# Designing a minibinder for a viral ubiquitin-like domain

The target is a ubiquitin-like domain-containing protein from unclassified viruses.

Target sequence: MQLFTRGLYKCTLDVTSDTTVIELFDMIMTKMSWVCREDVYIIHNGRVLDITSDMTISEAKIKQLATLDICGRLRGNCPKCNDVSNSITKNND

Starting minibinder: SELEEFMRRVMSNPKVGEDAKSFFMEMYDQIKAVKDPEKRERDKRQLFGYYRNYLAAQAAANS

Modelled complex:
């Protein structure tokens, strides 16, 4: 089945109804590999998808050709951005 | 400002894909809405870090 994203990142996903929401989230984060997982959340039908459960796409009532909203927030505290980048880039603002 | 100069650099860089520009623009808009100057500075630094991460990821994908 085919899903679409919009918002922070636009892509098309090819999944099955047995794909879990966690797996779906991982597929998206692989495409957005430069972004911390903790800064991203997905909204469908006005609800934030629960990535902490083993819920499948079918159980989440996500249907063929659904559009997922990729949302995010900056927290000022991301290991990918703060620990390594700050120490390396002090001379390259 | 430093943030505005950063955004011009990001948006004019041919190595930045159109999908990634949406991310940077949205985060920029969120930073501008932050009222606390200390939080705004931390979020700005985080966004600069994301840009470096993005360029590194693009270089790895092209190698």

All structures and binding outcomes described here are computed predictions, not measurements.

## Helices 2 and 3 around target L8 and W34

Trial 1 makes the binder substitutions E2->D, F23->Y and E26->D, and predicted binding holds. On helix 2, Y23 keeps the phenylalanine's contacts with target L8 and V35 while exchanging W34 for M32, and the shorter D26 still reaches target L8. Position 2, on helix 1, makes no lasting contact. The hydrophobic patch appears to tolerate an added hydroxyl, but the starting sequence remains the working design.

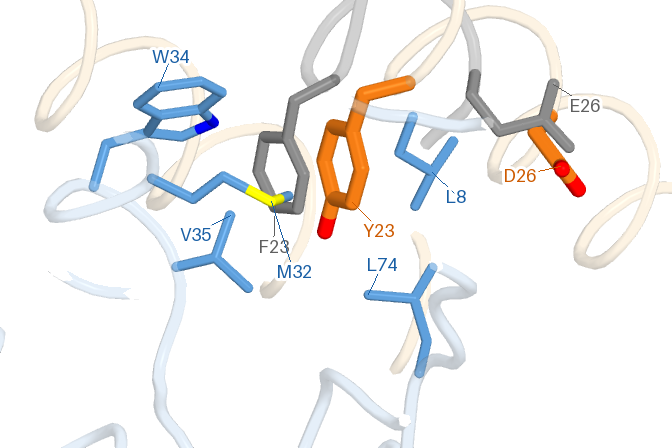
F23->Y and E26->D beside target L8, M32, W34 and V35, with old side chains gray, new ones orange and target residues blue. In every panel, a dashed line is a polar contact in that particular model; the text goes by what most predictions agree on, which may be fewer bonds.

In trial 2, the change R52->Q with N53->S is predicted to be neutral for binding and is not kept. On helix 3, R52 only grazes target N86, whereas Q52 lies against target V84 and I88. The small S53, however, gives up most of the asparagine's contact with target W34, so gain and loss may cancel.

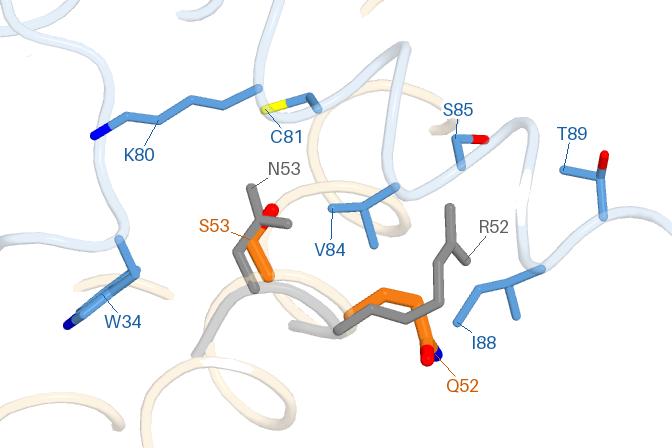
R52->Q and N53->S near target W34, K80, V84 and I88.

Trial 3 pairs F23->Y with M27->F; relative to the working design, predicted binding deteriorates sharply. The variant cannot be placed reliably, so its contacts are unknown. Since Y23 is tolerated in trial 1, suspicion falls on position 27, where a rigid ring may not fit the space that flexible methionine fills between target L8 and L74.

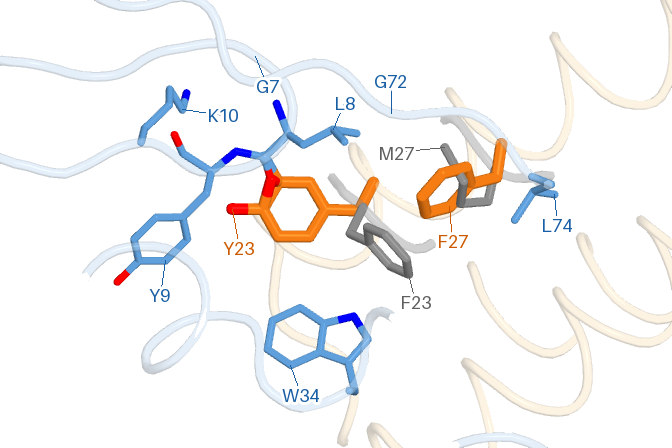
F23->Y and M27->F with target L8, W34, G72 and L74.

With F24->P and Y54->A in trial 4, modeling suggests that the binder loses much of its affinity. No dependable complex emerges. Beforehand, binder Y54 rests on target W34 and binder F24 brushes it. Alanine removes an aromatic surface, and proline, lacking a backbone NH, probably disrupts helix 2. Either could account for the loss.

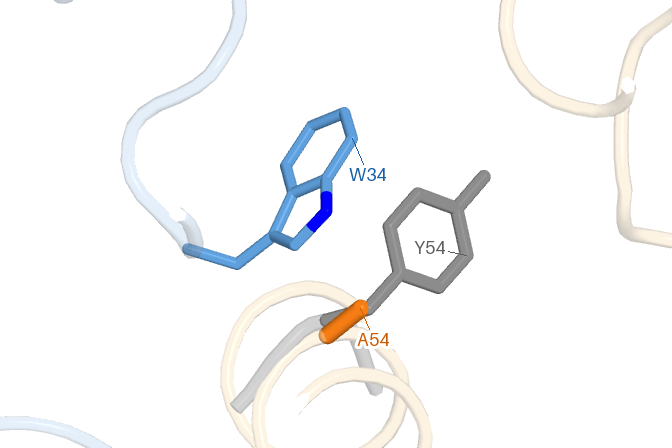
Y54->A beside target W34.

## The target loop around L74

Trial 5 introduces A20->L, R42->G and D43->G, and predicted binding worsens. Position 20 still meets target W34, and position 42 still skims target G76. But G43 loses the aspartate's hydrogen bond to the G76 backbone and most of its contact with target L74. The binder shifts, forming some new contacts while its Q30 releases the backbone of target G72. Adjacent glycines may also loosen helix 3.

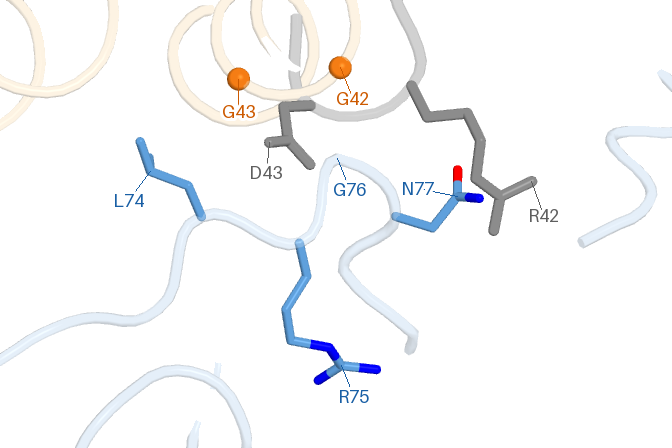
R42->G and D43->G along target L74, R75, G76 and N77.

In trial 6, the combination of R9->Y, G49->S and Y50->F is predicted to hurt binding severely. Of the original residues, only Y50 has steady partners: it sits among target W34, V35, C36, L74 and C78, hydrogen-bonding to target D39 and the C36 backbone. Phenylalanine lacks the hydroxyl for those bonds, but with three substitutions and no trustworthy model of the complex, the cause stays open.

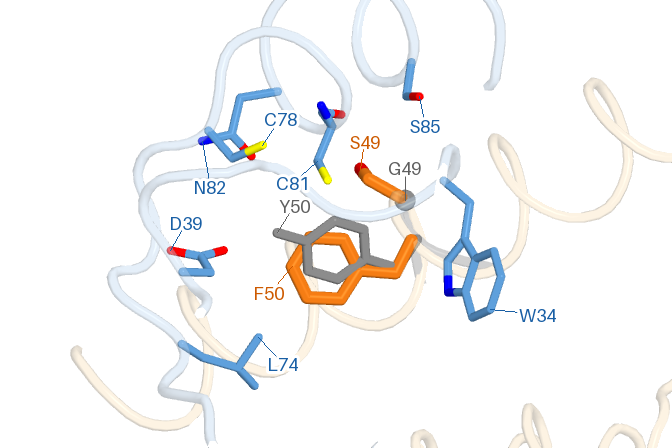
G49->S and Y50->F, overlaid on the earlier design's pose, near target W34, D39, L74 and C81.

Trial 7 brings D43->K and S63->Q; relative to the working design, predicted binding is essentially unchanged, and neither is kept. Position 43 stays against target L74, while its hydrogen bond moves from the backbone of target G76 to that of L74. Backbone offers both donors and acceptors, which may explain why either charge is accepted. Binder residue 63 has no steady partner.

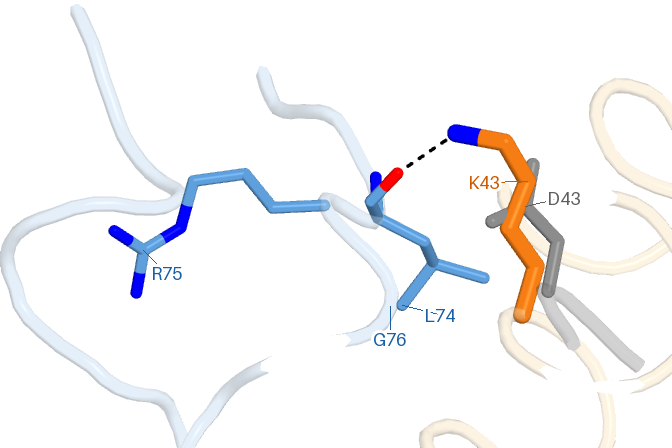
D43->K beside target L74, R75 and G76.

For M27->A and K39->E in trial 8, modeling suggests a large loss of affinity. The binder has no well-defined position on the target. Alanine is probably too short to span target L8 and L74 as M27 does. Binder K39 only brushes L74, making it the weaker suspect, although its charge reversal could contribute.

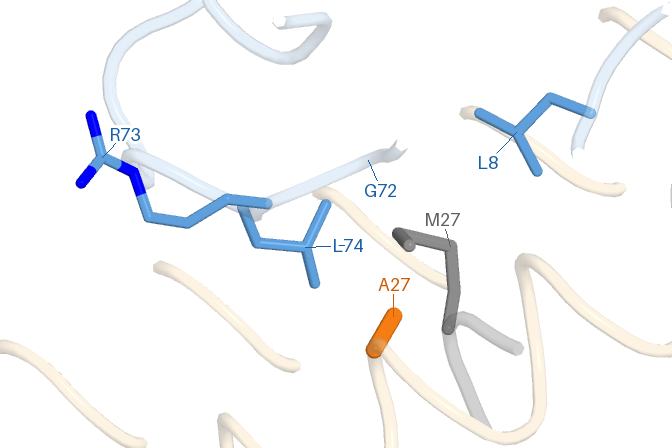
M27->A among target L8, G72, R73 and L74.

## The edge at target Y9 and K10

Trial 9 makes E4->D and D19->N, and predicted binding improves. Binder D19 leans on target Y9 alone, whereas N19 also contacts target K10 and hydrogen-bonds to its backbone. Asparagine is about the size of aspartate, but its amide can donate a hydrogen bond as well as accept one. This is the likely source of the gain, since position 4 makes no lasting contact. Both substitutions enter the working design.

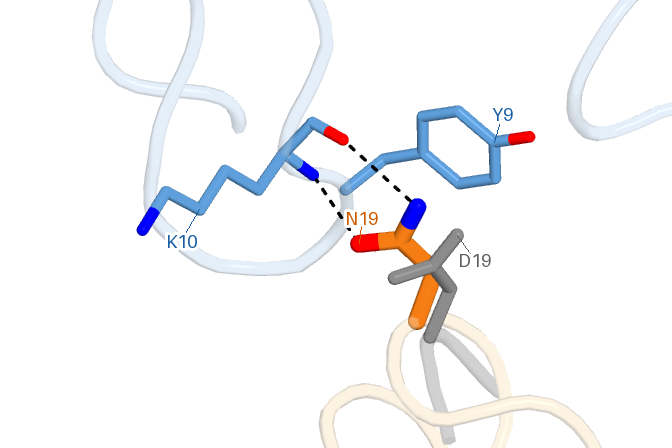
D19->N beside target Y9 and K10.

## The surface around target W34 and D39

In trial 10, the change Y50->V with R52->Q is neutral for predicted binding and is not adopted. V50 retains contact with target W34 and C81 but loses the tyrosine's other partners, including both hydrogen bonds. Meanwhile, binder Q52 meets target V84 and binder L47 settles against target L74. These contacts may compensate, and the tyrosine's hydrogen bonds appear dispensable in this setting.

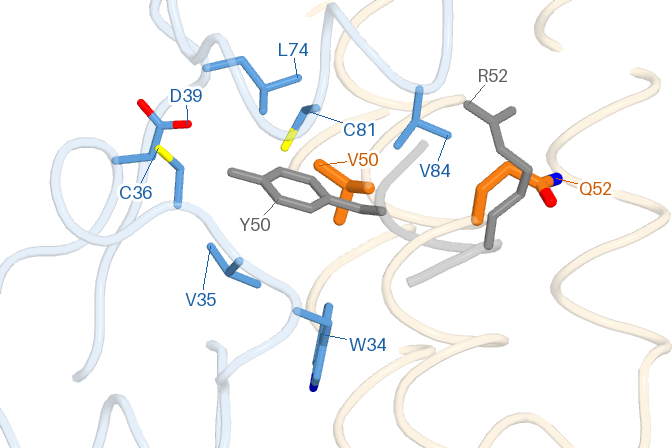
Y50->V and R52->Q with target W34, D39, L74, C81 and V84.

Trial 11 combines Y50->F and Y54->M; against the working design, predicted binding deteriorates greatly. F50 keeps most of the ring's packing but no longer bonds to target C36 or D39, and M54 still touches target W34. Missing bonds alone are an incomplete explanation, because V50 lacks them too. Perhaps phenylalanine buries polar groups without satisfying them while valine leaves room for water, or perhaps target W34 needs an aromatic partner at binder position 54.

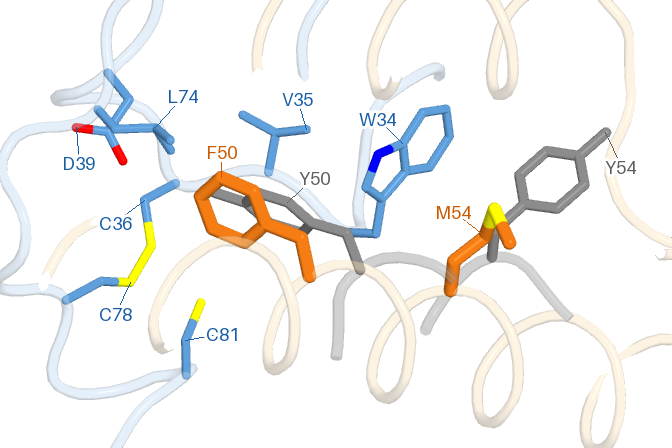
Y50->F and Y54->M near target W34, V35, C36 and D39.

With N19->W and R52->L in trial 12, the modeled binder loses affinity by a wide margin. W19 touches target Y9, M32 and W34 but abandons K10 and its backbone hydrogen bond, while binder M27 leaves target L8. L52 loses only a glancing contact with target S85. Bulk at position 19 seems a poor exchange for a well-placed amide, though the two substitutions are not tested separately.

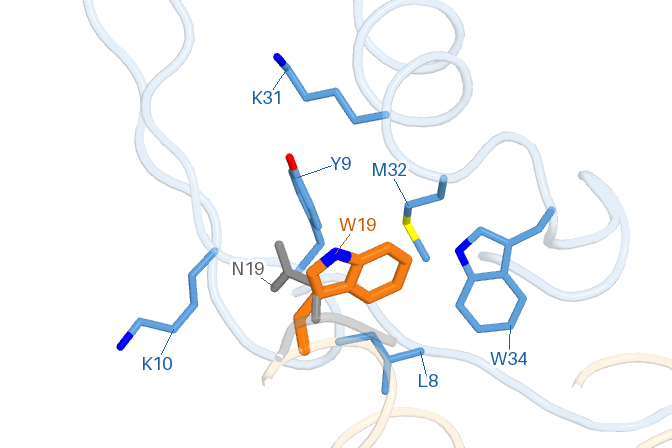
N19->W with target Y9, K10, M32 and W34.

Trial 13 introduces Q46->H and N53->Y, and predicted binding worsens. Binder Q46 hydrogen-bonds to target D39 and to the backbone of target R75 and G76. H46 drops the R75 bond, and binder D43 loses its own bond to G76. Y53 keeps target W34 and adds K80. A rigid imidazole plausibly follows this loop less well than a flexible amide.

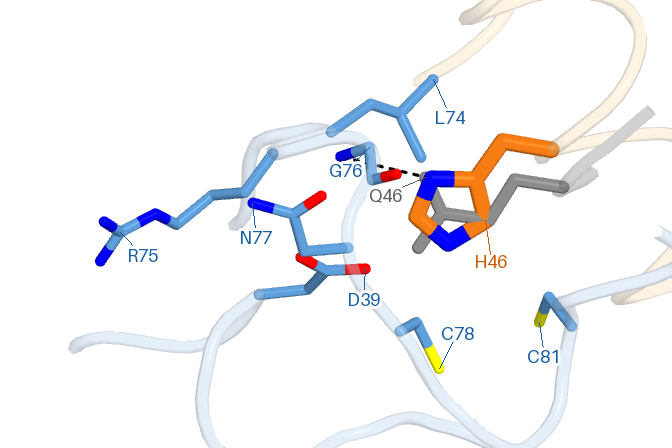
Q46->H beside target D39, L74, R75 and G76.

## From target L8 across to L74

In trial 14, the combination of F23->I, D43->W and G49->Y is predicted to hurt binding badly. There is no reliable bound arrangement to inspect. Isoleucine removes the ring that covers target L8 and V35, while the large aromatics at positions 43 and 49 could crowd target L74 and C81, respectively. No single substitution can be blamed.

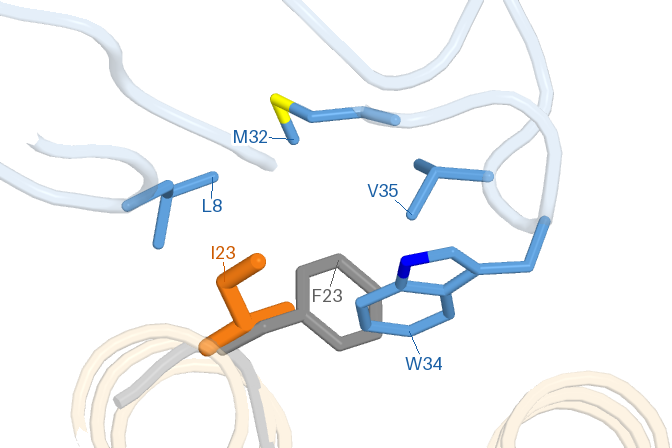
F23->I among target L8, M32, W34 and V35.

Trial 15 pairs M27->I with K39->G; relative to the working design, predicted binding deteriorates. Binder M27 reaches target L8, G72, R73 and L74, but I27 reaches only L74, and G39 loses the lysine's faint contact there. Together with the phenylalanine and alanine variants, this suggests that position 27 needs length and flexibility as well as hydrophobicity.

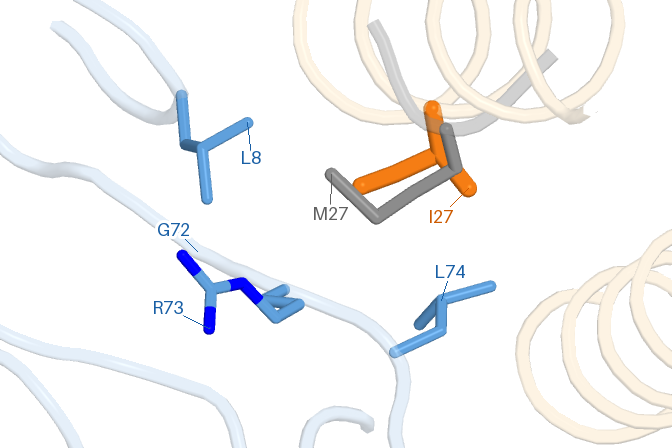
M27->I with target L8, G72, R73 and L74.

With E26->I and A57->V in trial 16, modeling suggests that the binder gains affinity. Binder E26 touches target L8, while I26 covers both G7 and L8, replacing a charge with a surface better suited to leucine. A57 merely skims target S33, whereas V57 rests on target W34. Binder K39 also gains a hydrogen bond to the target L74 backbone. Either substitution may be responsible, and both are carried forward.

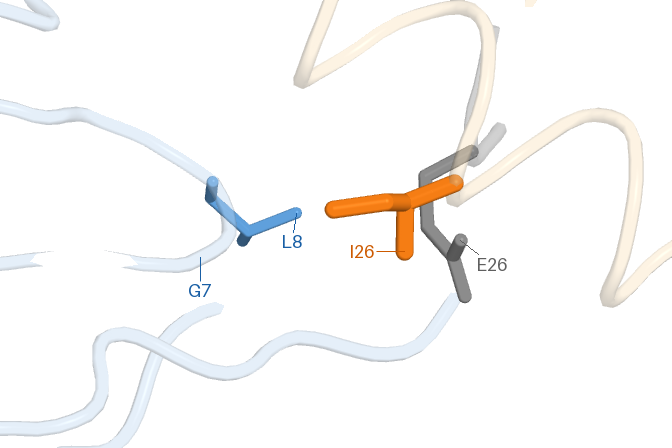
E26->I beside target G7 and L8.

Trial 17 makes G17->D, S22->T and D43->K, and predicted binding improves, so all three are kept. Here D43 only lies against target L74, while K43 also bonds to its backbone as binder K39 lets go. Binder F23, M27 and R42 gain contact with target M32, L8 and G76, respectively, although M27 leaves target G72 and V57 leaves target W34. Binder positions 17 and 22 hardly engage the target before or after. Since D43->K brings no gain in trial 7, the contacts do not fully explain this result.

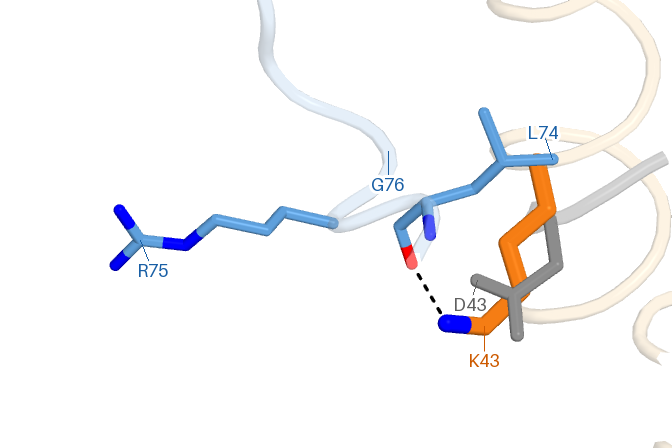
D43->K against target L74, R75 and G76.

## The interface as a whole

The best design comes from trial 17 and is predicted to bind far better than the start, with a confidently modeled interface. It carries E4->D, G17->D, D19->N, S22->T, E26->I, D43->K and A57->V.

Final minibinder: SELDEFMRRVMSNPKVDENAKTFFMIMYDQIKAVKDPEKRERKKRQLFGYYRNYLAVQAAANS

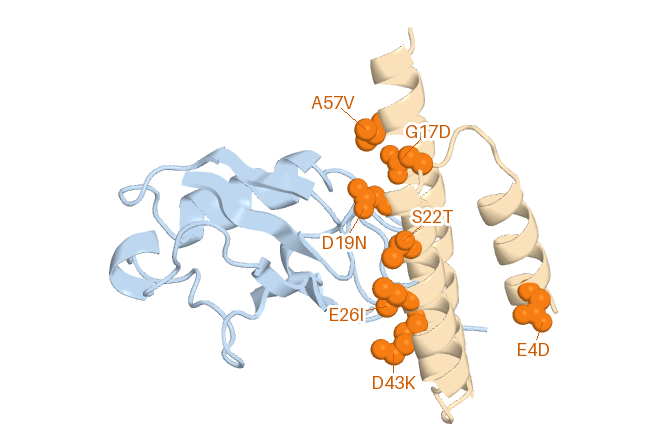
The final complex, with the target pale blue, the binder pale orange and side chains that differ from the start as orange spheres.

The predictions favor a binder that covers target L8, W34 and L74 with nonpolar surface and hydrogen-bonds to the neighboring loop backbones. Because substitutions come in groups, each positional preference is an inference. On helix 2, the favored residues are a small amide at 19, an aromatic ring at 23, a hydrophobic side chain at 26 and methionine at 27, supported by Q30 and I31. On helix 3, they are glutamine at 46 for target D39, R75 and G76, and tyrosines at 50 and 54 for target W34. Valine is tolerated at 50 alongside Q52, and position 43 accepts lysine or aspartate, with lysine in the best design.

The predictions disfavor variants that shorten, branch or stiffen residue 27, remove the ring at 23 or 54, or carry tryptophan at 19, histidine at 46 or phenylalanine at 50. They also argue against large aromatics at 43 and 49, and against new prolines or glycines within the binding helices.